The target is the archaeal KEOPS complex subunit Cgi121.

Target sequence: MTIKIIGGIAEVGDVDEFIKTMSDIARRHSVTIQALDADRTAGAEHLRFAAEKAMRSIREGRNIAEDLGLEILLYASGKRQIERALQMGISPGRNRIAIAIVGNDAERAGKDVMEFVQEAPVLDYNERKKDLIVKTFGITDAEIEAVGEGKIPELVLERVALLDIMK

Starting nanobody, numbered sequentially rather than by an antibody scheme: QVQLVESGGGVVQPGRSLRLSCAASGFTFIPDIVGWYRQAPGKQRELVARIYEIIATINYADSVKGRFTISRDNSKNTMYLQMNSLKPEDTAVYYCAAREGLVGLPAPKHWGQGTQVTVSS

Structure prediction before any mutation:
Amino acid sequence: MTIKIIGGIAEVGDVDEFIKTMSDIARRHSVTIQALDADRTAGAEHLRFAAEKAMRSIREGRNIAEDLGLEILLYASGKRQIERALQMGISPGRNRIAIAIVGNDAERAGKDVMEFVQEAPVLDYNERKKDLIVKTFGITDAEIEAVGEGKIPELVLERVALLDIMK
Amino acid sequence: QVQLVESGGGVVQPGRSLRLSCAASGFTFIPDIVGWYRQAPGKQRELVARIYEIIATINYADSVKGRFTISRDNSKNTMYLQMNSLKPEDTAVYYCAAREGLVGLPAPKHWGQGTQVTVSS
Repeated sequence: MTIKIIGGIAEVGDVDEFIKTMSDIARRHSVTIQALDADRTAGAEHLRFAAEKAMRSIREGRNIAEDLGLEILLYASGKRQIERALQMGISPGRNRIAIAIVGNDAERAGKDVMEFVQEAPVLDYNERKKDLIVKTFGITDAEIEAVGEGKIPELVLERVALLDIMK
Repeated sequence: QVQLVESGGGVVQPGRSLRLSCAASGFTFIPDIVGWYRQAPGKQRELVARIYEIIATINYADSVKGRFTISRDNSKNTMYLQMNSLKPEDTAVYYCAAREGLVGLPAPKHWGQGTQVTVSS
């Protein structure tokens, strides 16, 4: 089972049309595709970890969402409710976008996705993302002071892992 | 237009077997998530068995593990529920359901009309 993570820029005129395009690719390749706001990502490992957790949750029959894509979004956002997790979704206009692709044909699906996403280094944590990530994941000033700003990605991974415990 | 049609229900004695079928039509591709649900009188509909095609995973309700087997034949667009060692508590209307598997949004779940299974002496 392959997980492919893509980061880039997408021009989304109509969110429904973008989702339809991704759905058509997902159907052709028998994969799951989940799009996320890369401004809330703390690296490719953040998303890979979320996808691995989501697949394990389904295998163990403890998933919150029936769809794997939505389950990935729940873990990646650290939210227990689908409505709150959708805040990590995409918007109309120019998006810094993260795309997780899960399935045996994920590499070929990724090539098709790249016709609609200009690859760019948007996934990693950086200073520009700090305020939004801290707000999204409820990271406290005390935690940052204790571990250092360079460890904020690790605090995000902790929030993803804690979703299993709080289920 | 998507349609799911169940068959194979009936009245059987405890300890016997039944095989339910669900014929699917109107899908433009093989659905990713397919399953069987049941609803006993006065109870809520509950999951019995579910296949996740993409991640090759099958879930069973604890009450049917070891007795029921879900399978599918994609060449016939049909899924099956083999029900062995039937008990009176398995009495219910059985529904098949399918979801096309979409990109990170809630997708409509399609349901069949149901087939009655009655297990009694």

All structures and outcomes here are computed predictions, untested by experiment.

Round 1 makes G101P in the binder's CDR3, and the result is a better predicted binder. Glycine has no steady contact with the target, whereas proline lies against the target's helical R27 and forms a backbone hydrogen bond to it. Nearby, the binder's V103 gains a backbone hydrogen bond to target S23, while its G104 loses one to target Q34. Proline may help both by adding surface and by restraining the loop. This variant becomes the running best.

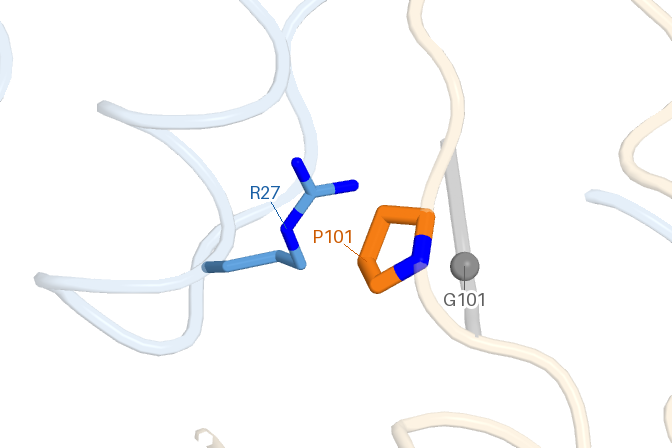
G101P beside target R27, with the old side chain in gray, the new one in orange and the target's residues in blue. These views use one predicted model apiece and draw its polar contacts as dashes; the text counts only contacts that most of the models share.

In round 2, P106F gives a poorer predicted binder. This CDR3 proline rests on target L70, and phenylalanine, although larger and also nonpolar, finds no lasting partner. The compact ring or its hold on the backbone seems to matter more than hydrophobic area. P106 stays.

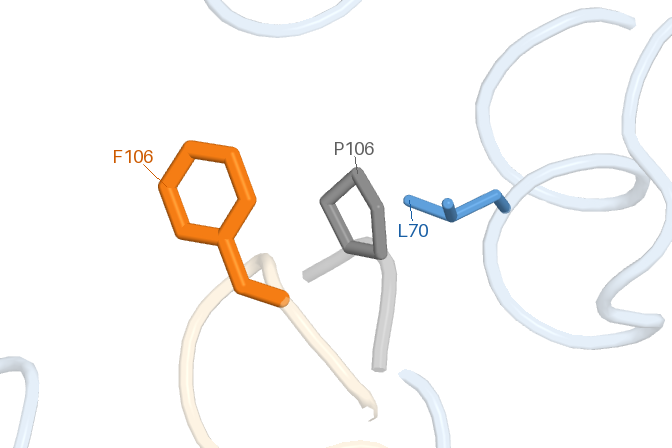
P106F with target L70.

Round 3 tries P101R, which is a far poorer predicted binder than the running best. Arginine keeps the backbone hydrogen bond to target R27, but neither it nor the binder's E100 now nestles against that residue. The lost packing, and a positive charge brought close to another, probably account for the decline.

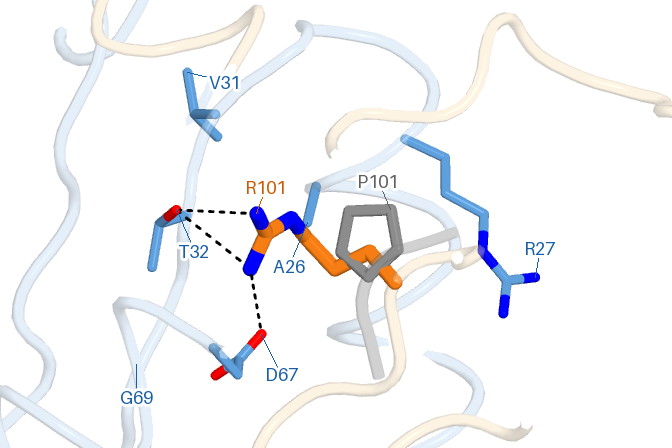
P101R among target residues including A26, R27 and D67.

With P106W, round 4 yields a much poorer predicted binder. Like phenylalanine, tryptophan gives up target L70 without settling anywhere else, and the binder's E100 also loses its packing against target R27. The larger aromatic fares worse, which suggests that this part of the loop cannot make use of bulk.

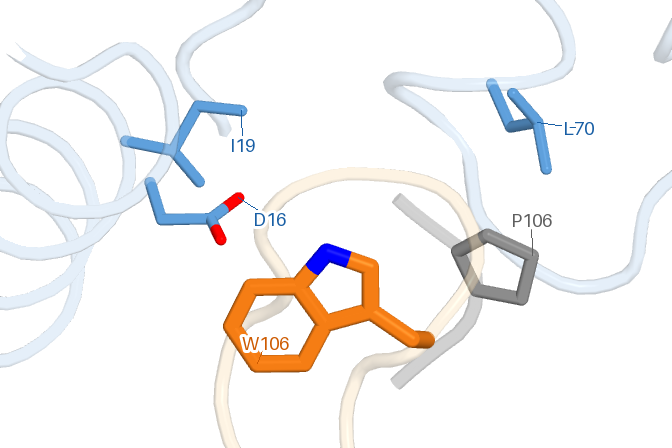
P106W with target D16, I19 and L70.

Round 5 introduces K109Y in CDR3 and produces a better predicted binder. Lysine forms a salt bridge with E66, in a target loop; tyrosine instead hydrogen-bonds to that glutamate and lies against it. The binder's R50 already supplies E66 with a countercharge, so a ring offering both surface and a donor may be worth more than another cation. Y109 is carried forward with P101.

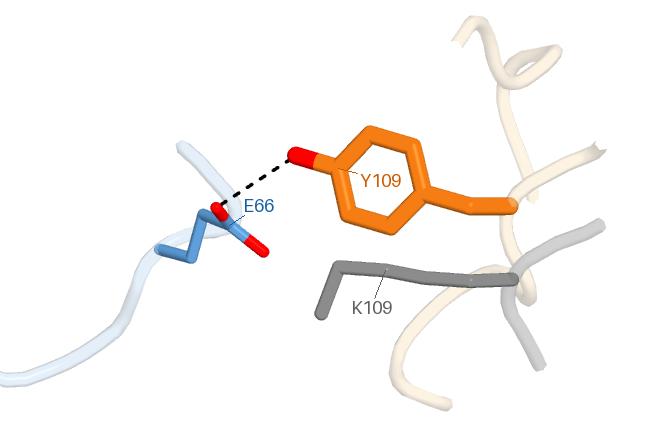
K109Y next to target E66.

The CDR2 mutation I54L, in round 6, makes a poorer predicted binder. Isoleucine sits against the target's loop residues S30 and V31, whereas leucine turns to target M1 and V102. The side chains are isomers, so the preference presumably comes from shape, with branching near the backbone better suited to this loop.

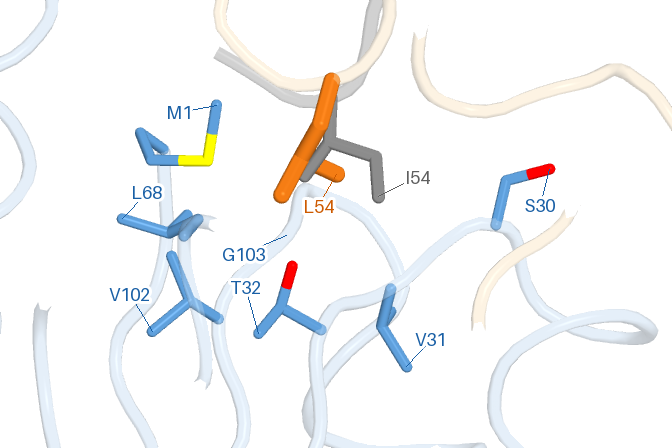
I54L amid target residues including M1, S30, V31 and V102.

Round 7 tests T57E, also in CDR2, and the variant is a poorer predicted binder. Threonine contacts both I58 and R59 on a target helix, but glutamate keeps only R59 and forms no salt bridge with it. Losing the nonpolar contact with I58 is the likely cost.

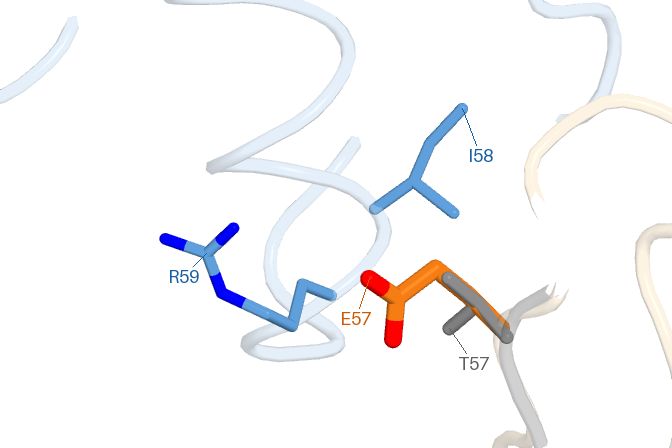
T57E with target I58 and R59.

In round 8, I55N leaves the design a far poorer predicted binder. This CDR2 isoleucine fits against a hydrophobic patch made of target M1, M55 and I58, while asparagine only grazes the methionines. The binder's neighboring I54 also shifts from target S30 and V31 to M1, L68 and V102. A polar amide appears unable to hold the loop in place on this patch.

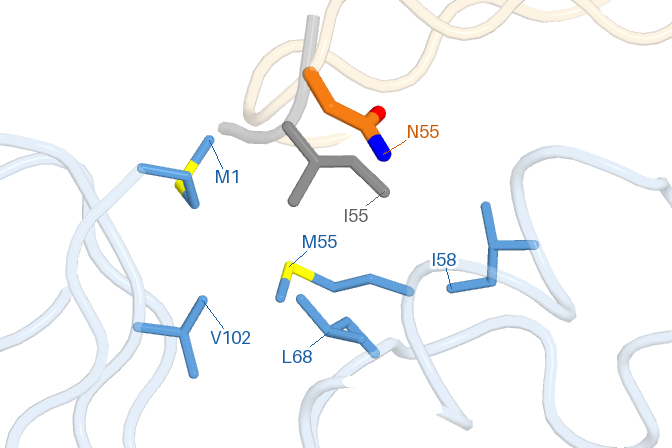
I55N with target M1, M55, I58, L68 and V102.

Round 9 makes L105V in CDR3, giving about as good a predicted binder as before. In the running best, leucine only brushes target D67 and L70, and valine has a similarly faint contact with L70. There seems to be little for the shorter side chain to lose. The running best keeps leucine.

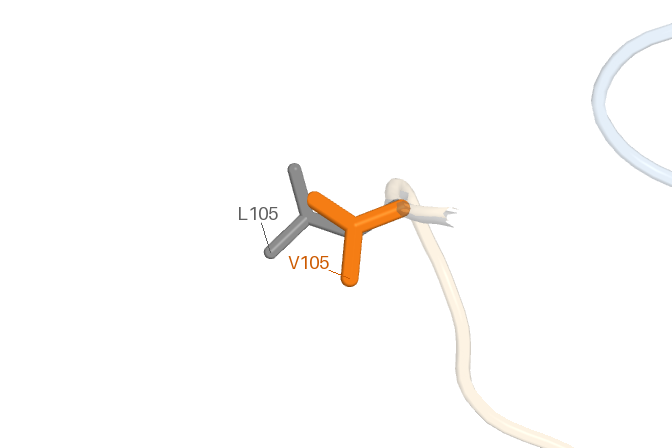
L105V, with no target residue near enough to be drawn.

Round 10 combines T57Y+P106D, and the pair is a far poorer predicted binder. Beforehand, the binder's T57 meets target I58 and R59, and its P106 meets target L70. Afterward the nanobody cannot be placed reliably on the target, so there are no new contacts to interpret, and the decline cannot be assigned to either mutation.

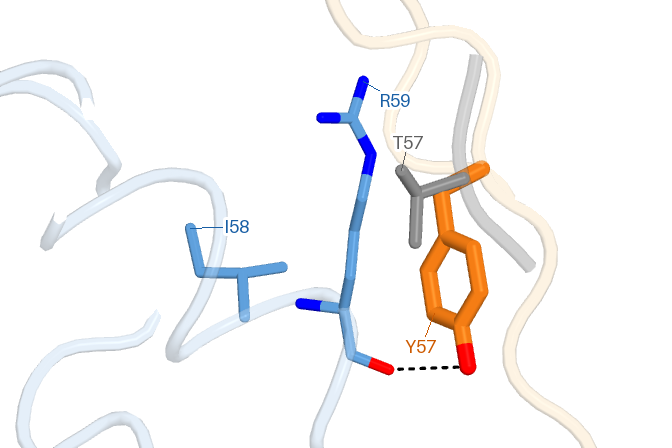
T57Y with target I58 and R59.

V103Q, the CDR3 mutation of round 11, gives a much poorer predicted binder. Valine fits among target I19, M22, S23 and I33, where a helix meets a strand, and its backbone hydrogen-bonds to S23. Glutamine keeps much of this packing, reaches target A26 and bonds to the backbone of target I33, but loses I19 and the bond to S23. The new bond probably fails to repay the cost of placing an amide in largely nonpolar surroundings.

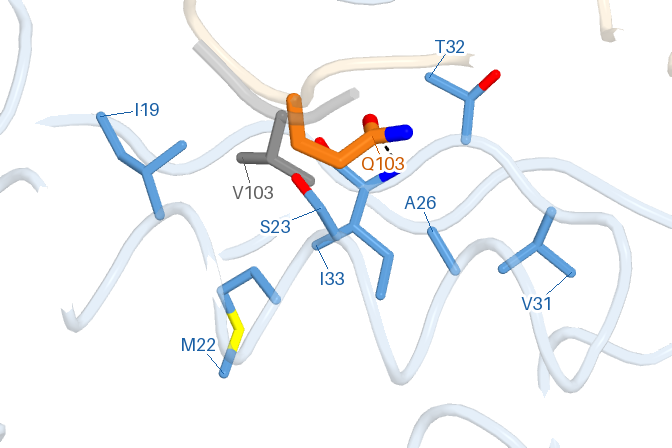
V103Q among target residues including I19, M22, S23, A26 and I33.

Round 12 brings R99K, and with it a better predicted binder. In the running best, this CDR3 arginine forms a salt bridge with target D67 alone, whereas lysine pairs with both E66 and D67. The binder's L105 also gains contact with target I19. Since the charge is unchanged, the advantage may lie in how the smaller ammonium group fits between the acids. K99 joins the running best.

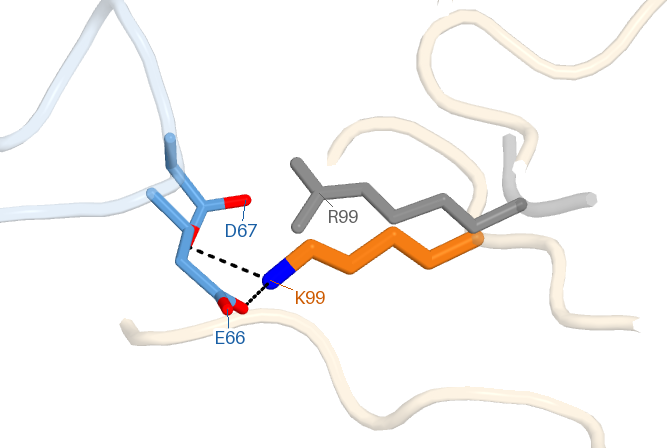
R99K beside target E66 and D67.

In round 13, G104R makes a far poorer predicted binder. This CDR3 glycine only skims target Q34, L70 and L86. Arginine leans on target I19, which gains contact with the binder's V103 and loses it with L105. A long, charged side chain beside a hydrophobic residue plausibly disturbs the way the loop sits.

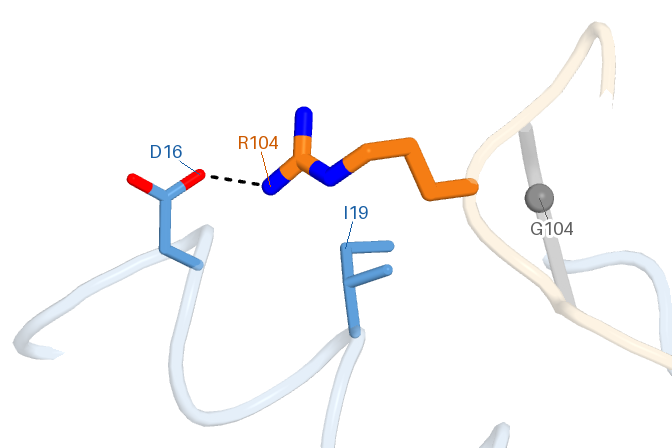
G104R with target D16 and I19, the old binder superimposed on the new pose.

Round 14 pairs E100D+P101V, and the variant is a better predicted binder. Aspartate preserves the salt bridge to target R27 without glutamate's packing against it. Valine retains proline's packing and backbone hydrogen bond with R27, and trades target A26 for S23; the binder's L105 meanwhile lets go of target I19. A proline ring is evidently not required at position 101, but these modest shifts do not clearly explain the gain, and neither mutation can be credited alone. Both are carried forward.

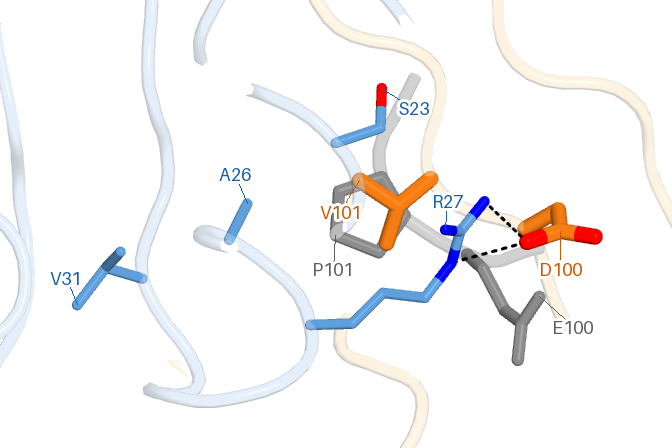
E100D+P101V with target S23, A26, R27 and V31.

Round 15 tries Y52M in CDR2, which proves a much poorer predicted binder. Tyrosine spans target I58 and E66 and hydrogen-bonds to the backbone of E66. Methionine retains only I58. The site appears to need the combination of a broad ring and a polar tip, which a flexible thioether cannot supply.

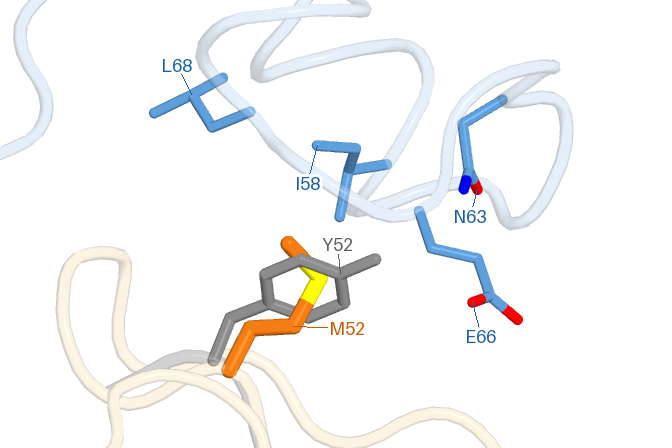
Y52M with target I58, N63, E66 and L68.

With T57Q in round 16, the design is a poorer predicted binder. Glutamine holds on to target R59 and loses I58, just as glutamate does, although the binder's I54 picks up target T32. Because the neutral and acidic side chains behave alike, threonine's short, branched shape looks more important than charge.

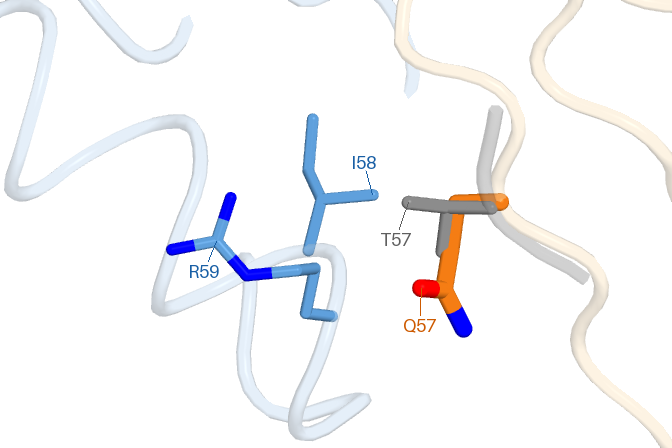
T57Q with target I58 and R59.

Round 17 makes G104Y and gives a poorer predicted binder. Where glycine hardly meets the target, tyrosine lies against target I19, L86 and G89 and hydrogen-bonds to the backbones of L86 and G89. Elsewhere, however, the binder's V101 exchanges target S23 for A26, and its L102 loses target I19. Taken with G104R, this suggests that glycine's small size or backbone freedom serves the loop better than the added contacts do.

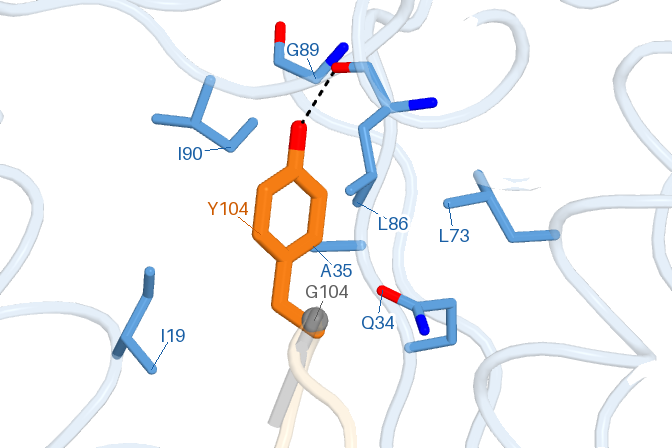
G104Y among target residues including I19, Q34, L86 and G89.

The best design overall is the running best from round 14. It differs from the start by R99K+E100D+G101V+K109Y, all in CDR3, and is a far better predicted binder, with a confidently modelled interface.

Final sequence: QVQLVESGGGVVQPGRSLRLSCAASGFTFIPDIVGWYRQAPGKQRELVARIYEIIATINYADSVKGRFTISRDNSKNTMYLQMNSLKPEDTAVYYCAAKDVLVGLPAPYHWGQGTQVTVSS

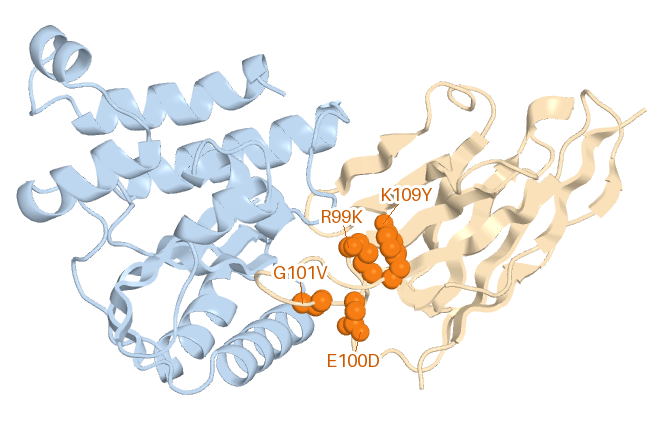
The whole final complex, with the target in pale blue, the binder in pale orange and the side chains that differ from the start as orange spheres.

The predictions favor a binder that surrounds the target's acidic E66 and D67 with cations and hydrogen-bonding rings: lysine at 99 and tyrosines at 52 and 109, alongside the binder's R50 and framework Y37, which are never varied. Along the target helix running through I19, S23 and R27, they favor an acid at binder position 100 and compact nonpolar residues at 101 and 103, with D100, V101 and V103 the best combination tried. In CDR2 they favor side chains branched near the backbone: I54 against target S30 and V31, I55 against target M1, M55 and I58, and T57 against target I58 and R59.

They disfavor amides at the binder's hydrophobic positions 55 and 103, arginine at 101, longer polar side chains at 57 and methionine in place of Y52. They also favor keeping the binder's G104 and P106, where bulky replacements give poorer predicted binders even when, as at 104, they touch more of the target.